Nanobody mutations against a Lucilia cuprina BPTI/Kunitz inhibitor domain-containing protein

Target sequence: MKVIHIISLIVVLFATYSSGQRCLGGPVTSVCAGDPNIGQTGANCVARILWFYNTAIRQCRRMLYLGCGGNDNRWCSYIDCKLGCRRGRL

Starting nanobody, numbered sequentially rather than by an antibody scheme: QVQLQESGGGLVMTGGSLRLSCAVSGRTSYSNLIAWFRQAPGKEREFVSGMIVALGITYSADSVKDRFTISRDKTKNTVYLQMNSLKPEDTAVYYCAAGYWDLDSNLPSESSYYYWGQGTQVTVSS

Folding the sequences together gives this model.
């Protein structure tokens, strides 16, 4: 196998890994706790619909994230939130 | 774990004013959705005024929006309801309630609020 094919495979792995772990407005690591915090507006803050875990009703709900700040109770998708927070619901 | 305690109720004459306070304690910082509800004897509990705390956006029932103002003290974990030009029909038990705002919230609905105080009586006499 040529060196160029190995390099291409490594680049694809890093690209897919990075894409799978990030979304615009998502935190590095999401948590299933704390009050939701929609963050704040600003010149480079892009508003997004994200998700949070509502601990009072044990459900994942939609938030309007303002693009900056906030806390780690913020999830890129419903499925990510449901899977990441499943153990505290039963 | 969020606890709400209302205060400031009492007897007042028609045309008078009262300020209700809602102290929020327990787990962490502010719920991002806080509202006042009231229940008169023999009637269903009804929405009065509320706030999306993080945005500073307030919303009130039409019957009170010109007379009642909801506000928050940023340095205290306390929300207020300023009630002016009180009428006998404002007589009720007033409840503070808290929840988490989301894009599907029905803000005047009790279903959006998960934590409730015990209430404070307001009586408006002629």

Every structure and effect on binding below came from computation, not experiment.

1. The starting nanobody, the first template, received Thr28Ile, Ser29Asn, Asp102Pro and Tyr115Asn. Thr28 had hydrogen-bonded to target Asp35, and Asp102 had met target Phe52 and salt-bridged Arg61; Ser29 and Tyr115 had grazed target Asp35 and Ala56, respectively. I'd call this mutant a heavy loser for predicted binding. It could not be placed reliably, perhaps partly because proline removed a charge and constrained CDR3.

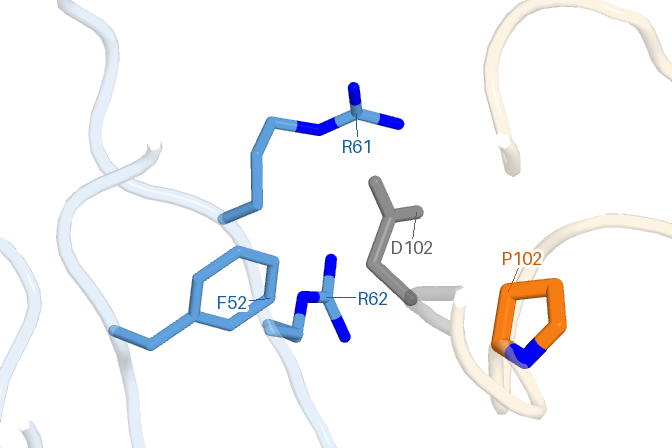
Asp102Pro near target Phe52, Arg61 and Arg62, with the old side chain gray, the new orange and target residues blue. In every panel, a dashed line is a polar contact in that particular model; the text goes by what most predictions agree on, which may be fewer bonds.

2. Tyr30Asn, Asn32Tyr, Ala54Gly and Pro108Tyr came together. In CDR1, Tyr30 and Asn32 had brushed target Asp35 and Pro36, respectively; Ala54 had rested on target Ile38, and Pro108 had no stable contact. For predicted binding, the set was beneficial and became the template. Asn30 hydrogen-bonded to the target's Ile38 and Gly39 backbone, Tyr32 to Asp35, and binder Ser29 and Ser31 to the Pro36 backbone. Gly54 and Tyr108 made no lasting contact, so CDR1's polar fit probably mattered most.

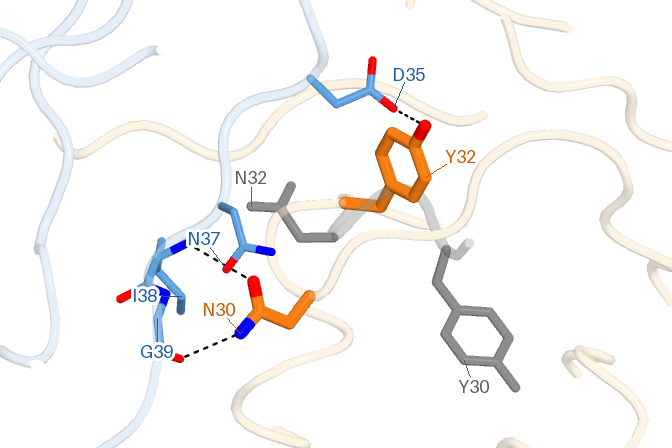
Tyr30Asn and Asn32Tyr near target Asp35, Ile38 and Gly39, with the old binder overlaid on the new pose.

3. Leu107Pro and Ser111Gly changed CDR3 residues with no stable target contact. In silico, the pair lowered affinity. Neither replacement engaged the target, but binder Ser31 shifted its packing from target Pro36 to Ile38 and Tyr32 released target Asp35, suggesting an indirect effect.

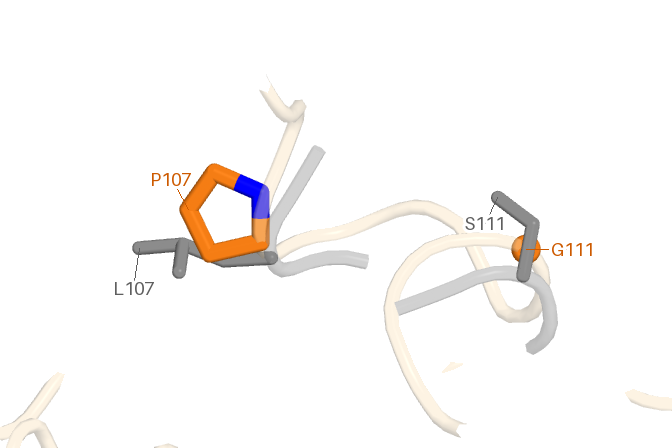
Leu107Pro and Ser111Gly, with no target residue close enough to draw.

4. Ser31Met and Tyr32Lys replaced hydrogen-bond partners of the target's Pro36–Ile38 backbone and Asp35, respectively. Predicted binding after these mutations: reduced. Met31 packed broadly, reaching target Phe52 and Met63, and Lys32 salt-bridged Asp35. These gains apparently could not replace serine's backbone bonds and tyrosine's packing.

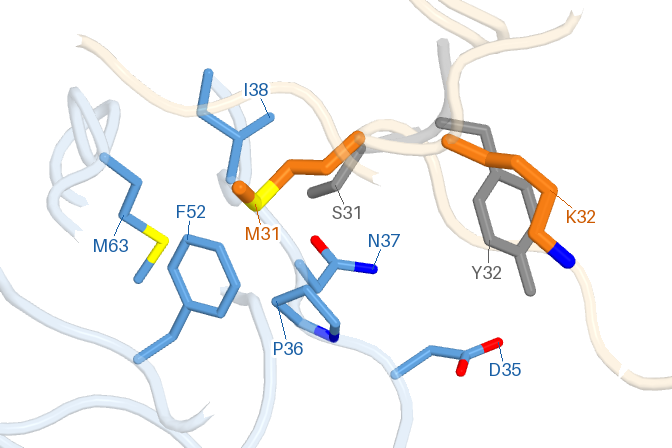
Ser31Met and Tyr32Lys near target Asp35, Pro36, Ile38, Phe52 and Met63.

5. Asn30Tyr and Tyr108Pro restored two starting residues. Asn30 had bonded to the target's Ile38 and Gly39 backbone, while Tyr108 had no stable contact. I'd call the reversal a loser for predicted binding. Tyr30 only skimmed target Asn37 and Ile38, and binder Tyr32 lost target Asp35. A small amide probably suited this backbone better than a bulky ring.

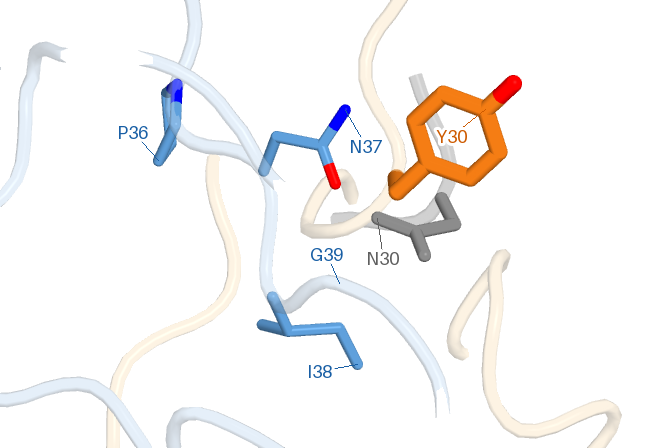
Asn30Tyr beside target Pro36, Asn37, Ile38 and Gly39.

6. Tyr100Trp was paired with Tyr115Arg. Tyr100 had hydrogen-bonded to target Asp35 and lain against Pro36, Phe52 and Asn54; Tyr115 had grazed target Ala56. For modelled binding, the pair was harmful. Trp100 reached Ala56 but lost Phe52 and the hydrogen bond, Arg115 made no lasting contact, and binder Tyr114 lost its bond to target Asn54. The larger ring may have fitted poorly.

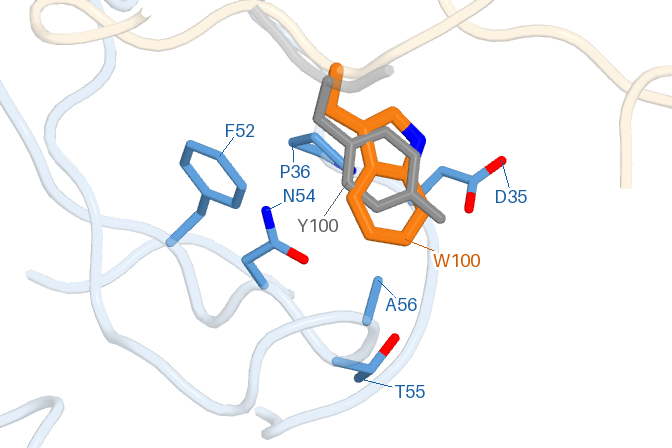
Tyr100Trp among target Asp35, Pro36, Phe52, Asn54 and Ala56.

7. Asn30Tyr, Tyr32Asn, Leu33Ala and Tyr108Pro were combined. Asn30 had held the target's Ile38–Gly39 backbone and Tyr32 its Asp35; the other two had no stable contact. In silico, affinity fell sharply. Tyr30 and Asn32 merely brushed the target, and binder Ser29 and Ser31 released target Pro36. The steeper fall than in mutant 5 suggested that Tyr32, Leu33 or both supported CDR1's fit.

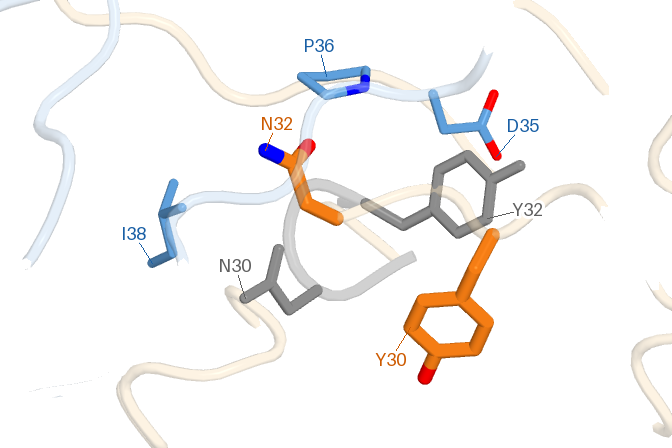
Asn30Tyr and Tyr32Asn near target Asp35, Pro36 and Ile38, with the old binder overlaid on the new pose.

8. Asn30Ser and Asp102Trp altered the binder's partners for the target's Ile38–Gly39 backbone and for Phe52 and Arg61. Predicted binding afterwards: greatly reduced. No reliable pose emerged. Serine may have been too short, and tryptophan added bulk while removing the charge that had complemented Arg61.

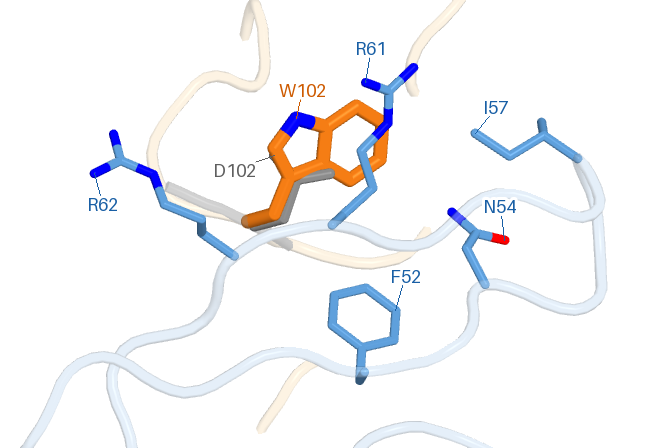
Asp102Trp near target Phe52, Arg61 and Arg62.

9. This mutant carried Asn30Asp, Tyr32Phe, Leu103Val and Tyr114Arg. Asn30 and Tyr32 had bonded to the target's Asp35–Gly39 loop, Leu103 had nestled against target Ile49 and Arg62–Leu64, and Tyr114 had engaged target Asn54, Ala56 and Ile57. I'd call it a major loser for predicted binding. Asp30 and Phe32 lacked the side-chain donors for the old hydrogen bonds. The shorter Val103 kept its backbone bond to Arg62 but missed Ile49, and Arg114 retained only Ala56. Any of these could have contributed.

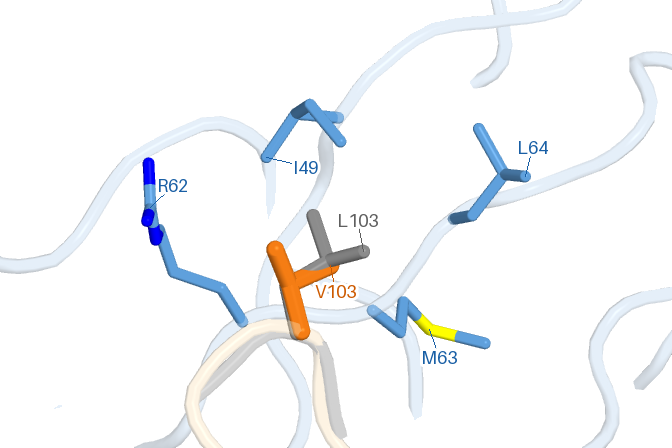
Leu103Val against target Ile49, Arg62, Met63 and Leu64.

10. Ser29Ile and Asp102Gly replaced a hydrogen-bond partner of the target's Pro36 backbone and the salt-bridge partner of its Arg61. For predicted binding, they were harmful. Ile29 made no lasting contact, Gly102 only grazed target Phe52 and Arg62, and binder Asn30 lost its bonds to the target backbone. Polar anchors in both loops seemed to have given way.

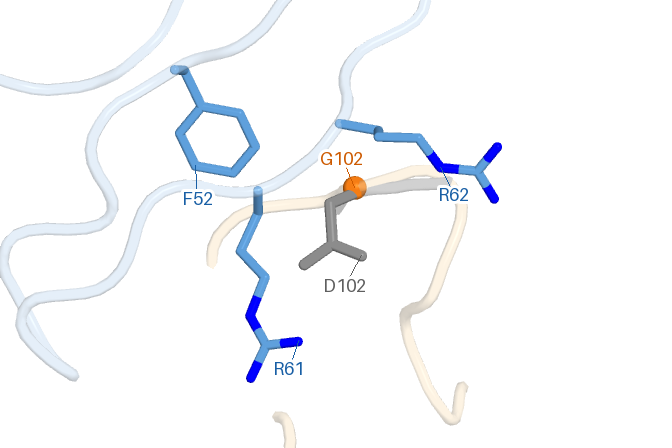
Asp102Gly near target Phe52, Arg61 and Arg62.

11. Tyr114Asn and Tyr115Phe changed the end of CDR3, where Tyr114 had bonded to target Asn54 and covered Ala56 and Ile57, and Tyr115 had skimmed Ala56. In silico, affinity hardly changed, and the template stayed. Both new residues rested on Ala56. Tyr114's other contacts were apparently dispensable, or offset by Phe115.

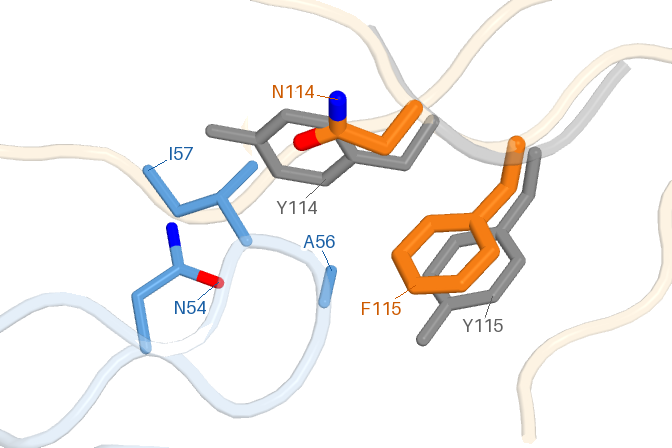
Tyr114Asn and Tyr115Phe beside target Asn54, Ala56 and Ile57.

12. Ser105Ile accompanied Tyr114Arg. Ser105 had no stable contact, while Tyr114 had engaged target Asn54, Ala56 and Ile57. Predicted binding after the pair: reduced. Ile105 brushed target Arg61, Arg114 kept only Ala56, and binder Tyr32 stopped packing against target Asp35. Since Asn114 had been tolerated with the same lone contact, arginine's charge or the isoleucine was a likelier cause.

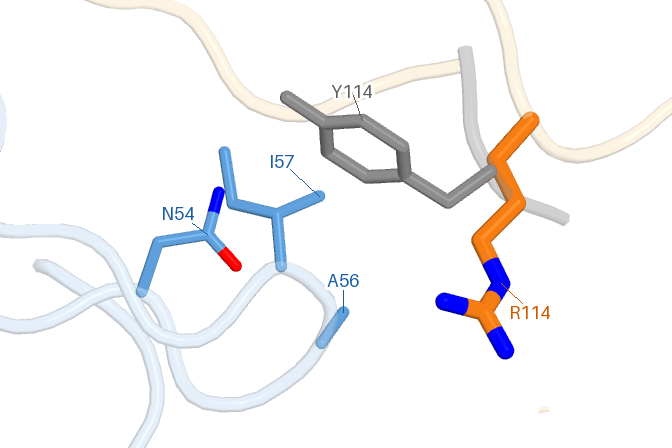
Tyr114Arg beside target Asn54, Ala56 and Ile57.

13. Tyr100Gln and Tyr114Phe replaced tyrosines hydrogen-bonded to target Asp35 and Asn54, respectively. I'd call them neutral for predicted binding, and the template stayed. Gln100 still touched target Pro36 and Phe52, and Phe114 target Ile57. Binder Ser29 and Ser31 lost bonds to Pro36, while Asn30 gained one to target Asn37. Neither tyrosine's hydroxyl appeared essential.

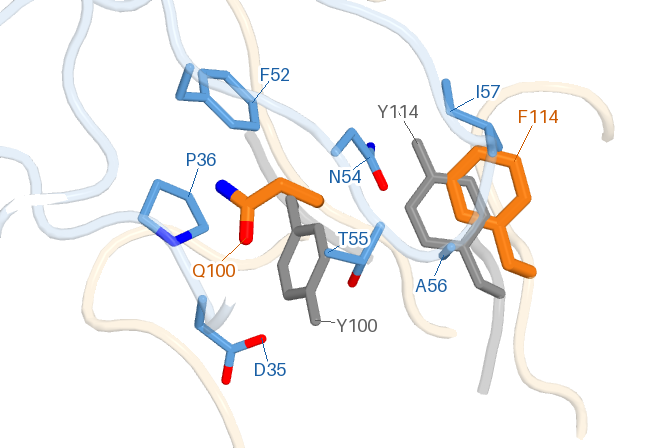
Tyr100Gln and Tyr114Phe near target Asp35, Pro36, Phe52, Asn54 and Ile57.

14. Val53Leu in CDR2 and Asn106Ser in CDR3 changed residues with no stable target contact. For predicted binding, the pair was beneficial and became the template. Neither replacement engaged the target, but binder Ser105 gained a hydrogen bond to target Arg61, possibly through a small adjustment of CDR3.

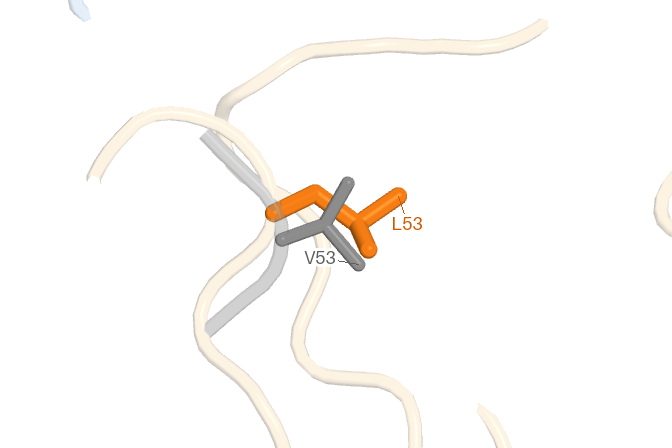
Val53Leu, with no target residue close enough to draw.

15. Asn30Thr, Tyr32His, Asp102Glu and Tyr114Arg changed the binder's partners for the target's Ile38–Gly39 backbone, Asp35, Arg61 and Asn54, respectively. In silico, affinity dropped steeply. Thr30 bonded to target Asn37 and Gly39, and Glu102 kept the salt bridge and added a bond to Asn54. However, His32 and Arg114 lost their hold, and binder Tyr100 left target Phe52 and Asn54. Preserving the charge at 102 was evidently not enough.

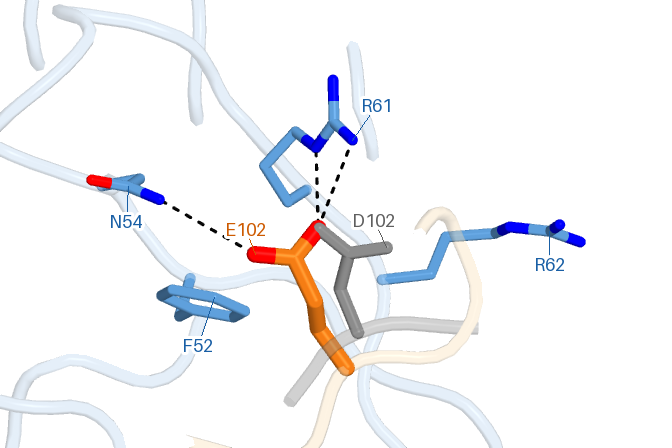
Asp102Glu near target Phe52, Asn54 and Arg61.

16. Leu107Pro returned with Tyr115Met. Leu107 had no stable contact, and Tyr115 had grazed target Ala56. Predicted binding afterwards: improved, giving a new template. Neither replacement engaged the target. Binder Ser29, Leu103 and Asp104 gained contacts with target Asn37, Arg62 and Arg61, respectively, while Asn30 and Ser31 each lost a backbone bond and Leu55 left target Ile38. The contacts did not clearly explain the gain, and given mutant 3, proline's effect may have depended on its context.

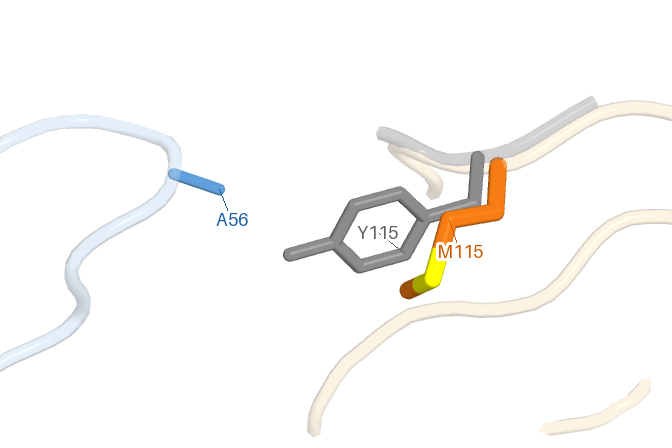
Tyr115Met near target Ala56.

17. Ser31Arg, Leu55Gly, Leu103Tyr and Ser105Arg were combined. Ser31 had bonded to the target's Asn37–Ile38 backbone, Leu55 had touched its Leu66, Leu103 its Ile49 and Arg62–Leu64, and Ser105 had bonded to its Arg61. I'd call this a severe loser for predicted binding. No trustworthy pose was found; crowding and charge repulsion near Arg61 were plausible causes.

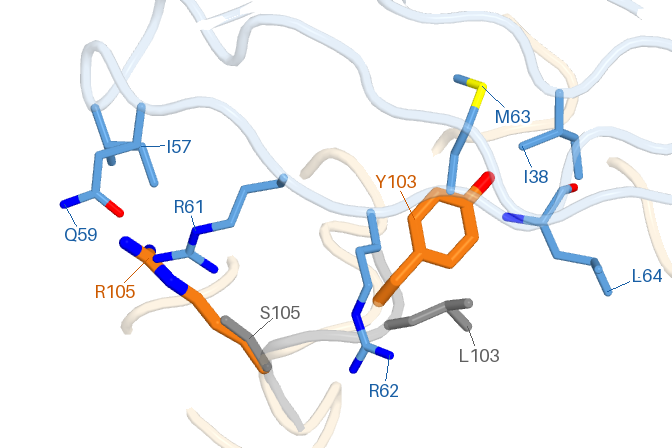
Leu103Tyr and Ser105Arg near target Arg61, Arg62, Met63 and Leu64, with the mutant overlaid on the template's pose.

18. Ser31Arg, Asp102Trp, Leu103Thr and Ser105Gly changed residues that had held the target's Pro36–Ile38 loop and its strands at Ile49, Phe52 and Arg61–Leu64. For predicted binding, they were very harmful. The mutant could not be placed reliably, probably because hydrogen bonds, a salt bridge and hydrophobic packing were disturbed together.

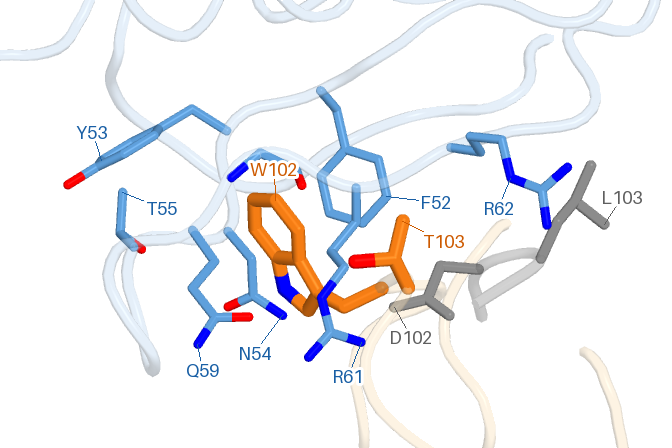
Leu103Thr and Asp102Trp near target Phe52, Arg61 and Arg62, with the mutant overlaid on the template's pose.

Mutant 16 was the best overall, with a confidently modelled interface and far better predicted binding than the start. It carried Tyr30Asn, Asn32Tyr, Val53Leu, Ala54Gly, Asn106Ser, Leu107Pro, Pro108Tyr and Tyr115Met.

Final sequence: QVQLQESGGGLVMTGGSLRLSCAVSGRTSNSYLIAWFRQAPGKEREFVSGMILGLGITYSADSVKDRFTISRDKTKNTVYLQMNSLKPEDTAVYYCAAGYWDLDSSPYSESSYYMWGQGTQVTVSS

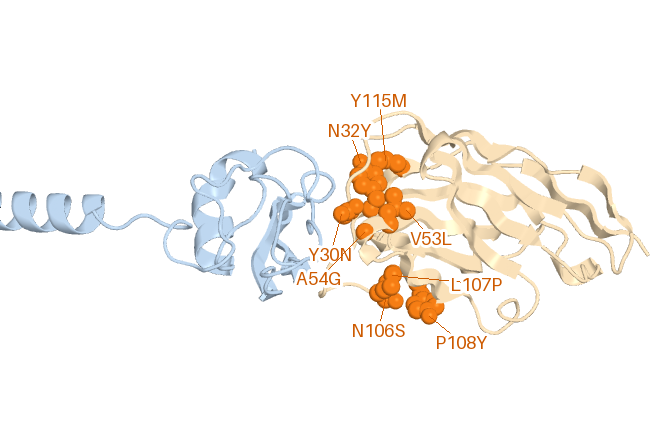
The final complex, with the target pale blue, the binder pale orange and side chains differing from the start as orange spheres.

The predictions favored two main anchors, although no mutation was tested alone. In CDR1, small polar Ser29, Asn30 and Ser31 hydrogen-bonded to the target's Pro36–Gly39 backbone, while Tyr32 offered a ring and hydroxyl to target Asp35. In CDR3, acidic Asp102 and Asp104 paired with target Arg61 and Arg62, and Ser105 bonded to Arg61. Hydrophobic Trp101 covered target Ile38 and Leu64, and Leu103 covered target Ile49, Met63 and Leu64 while pairing backbones with Arg62.

Binder position 100 tolerated glutamine as well as tyrosine, and 114 tolerated uncharged alternatives. The predictions disfavored mutants with bulky residues at binder positions 29–31, tryptophan at 100, arginine at 114, or any tested replacement of Tyr32, Asp102 or Leu103.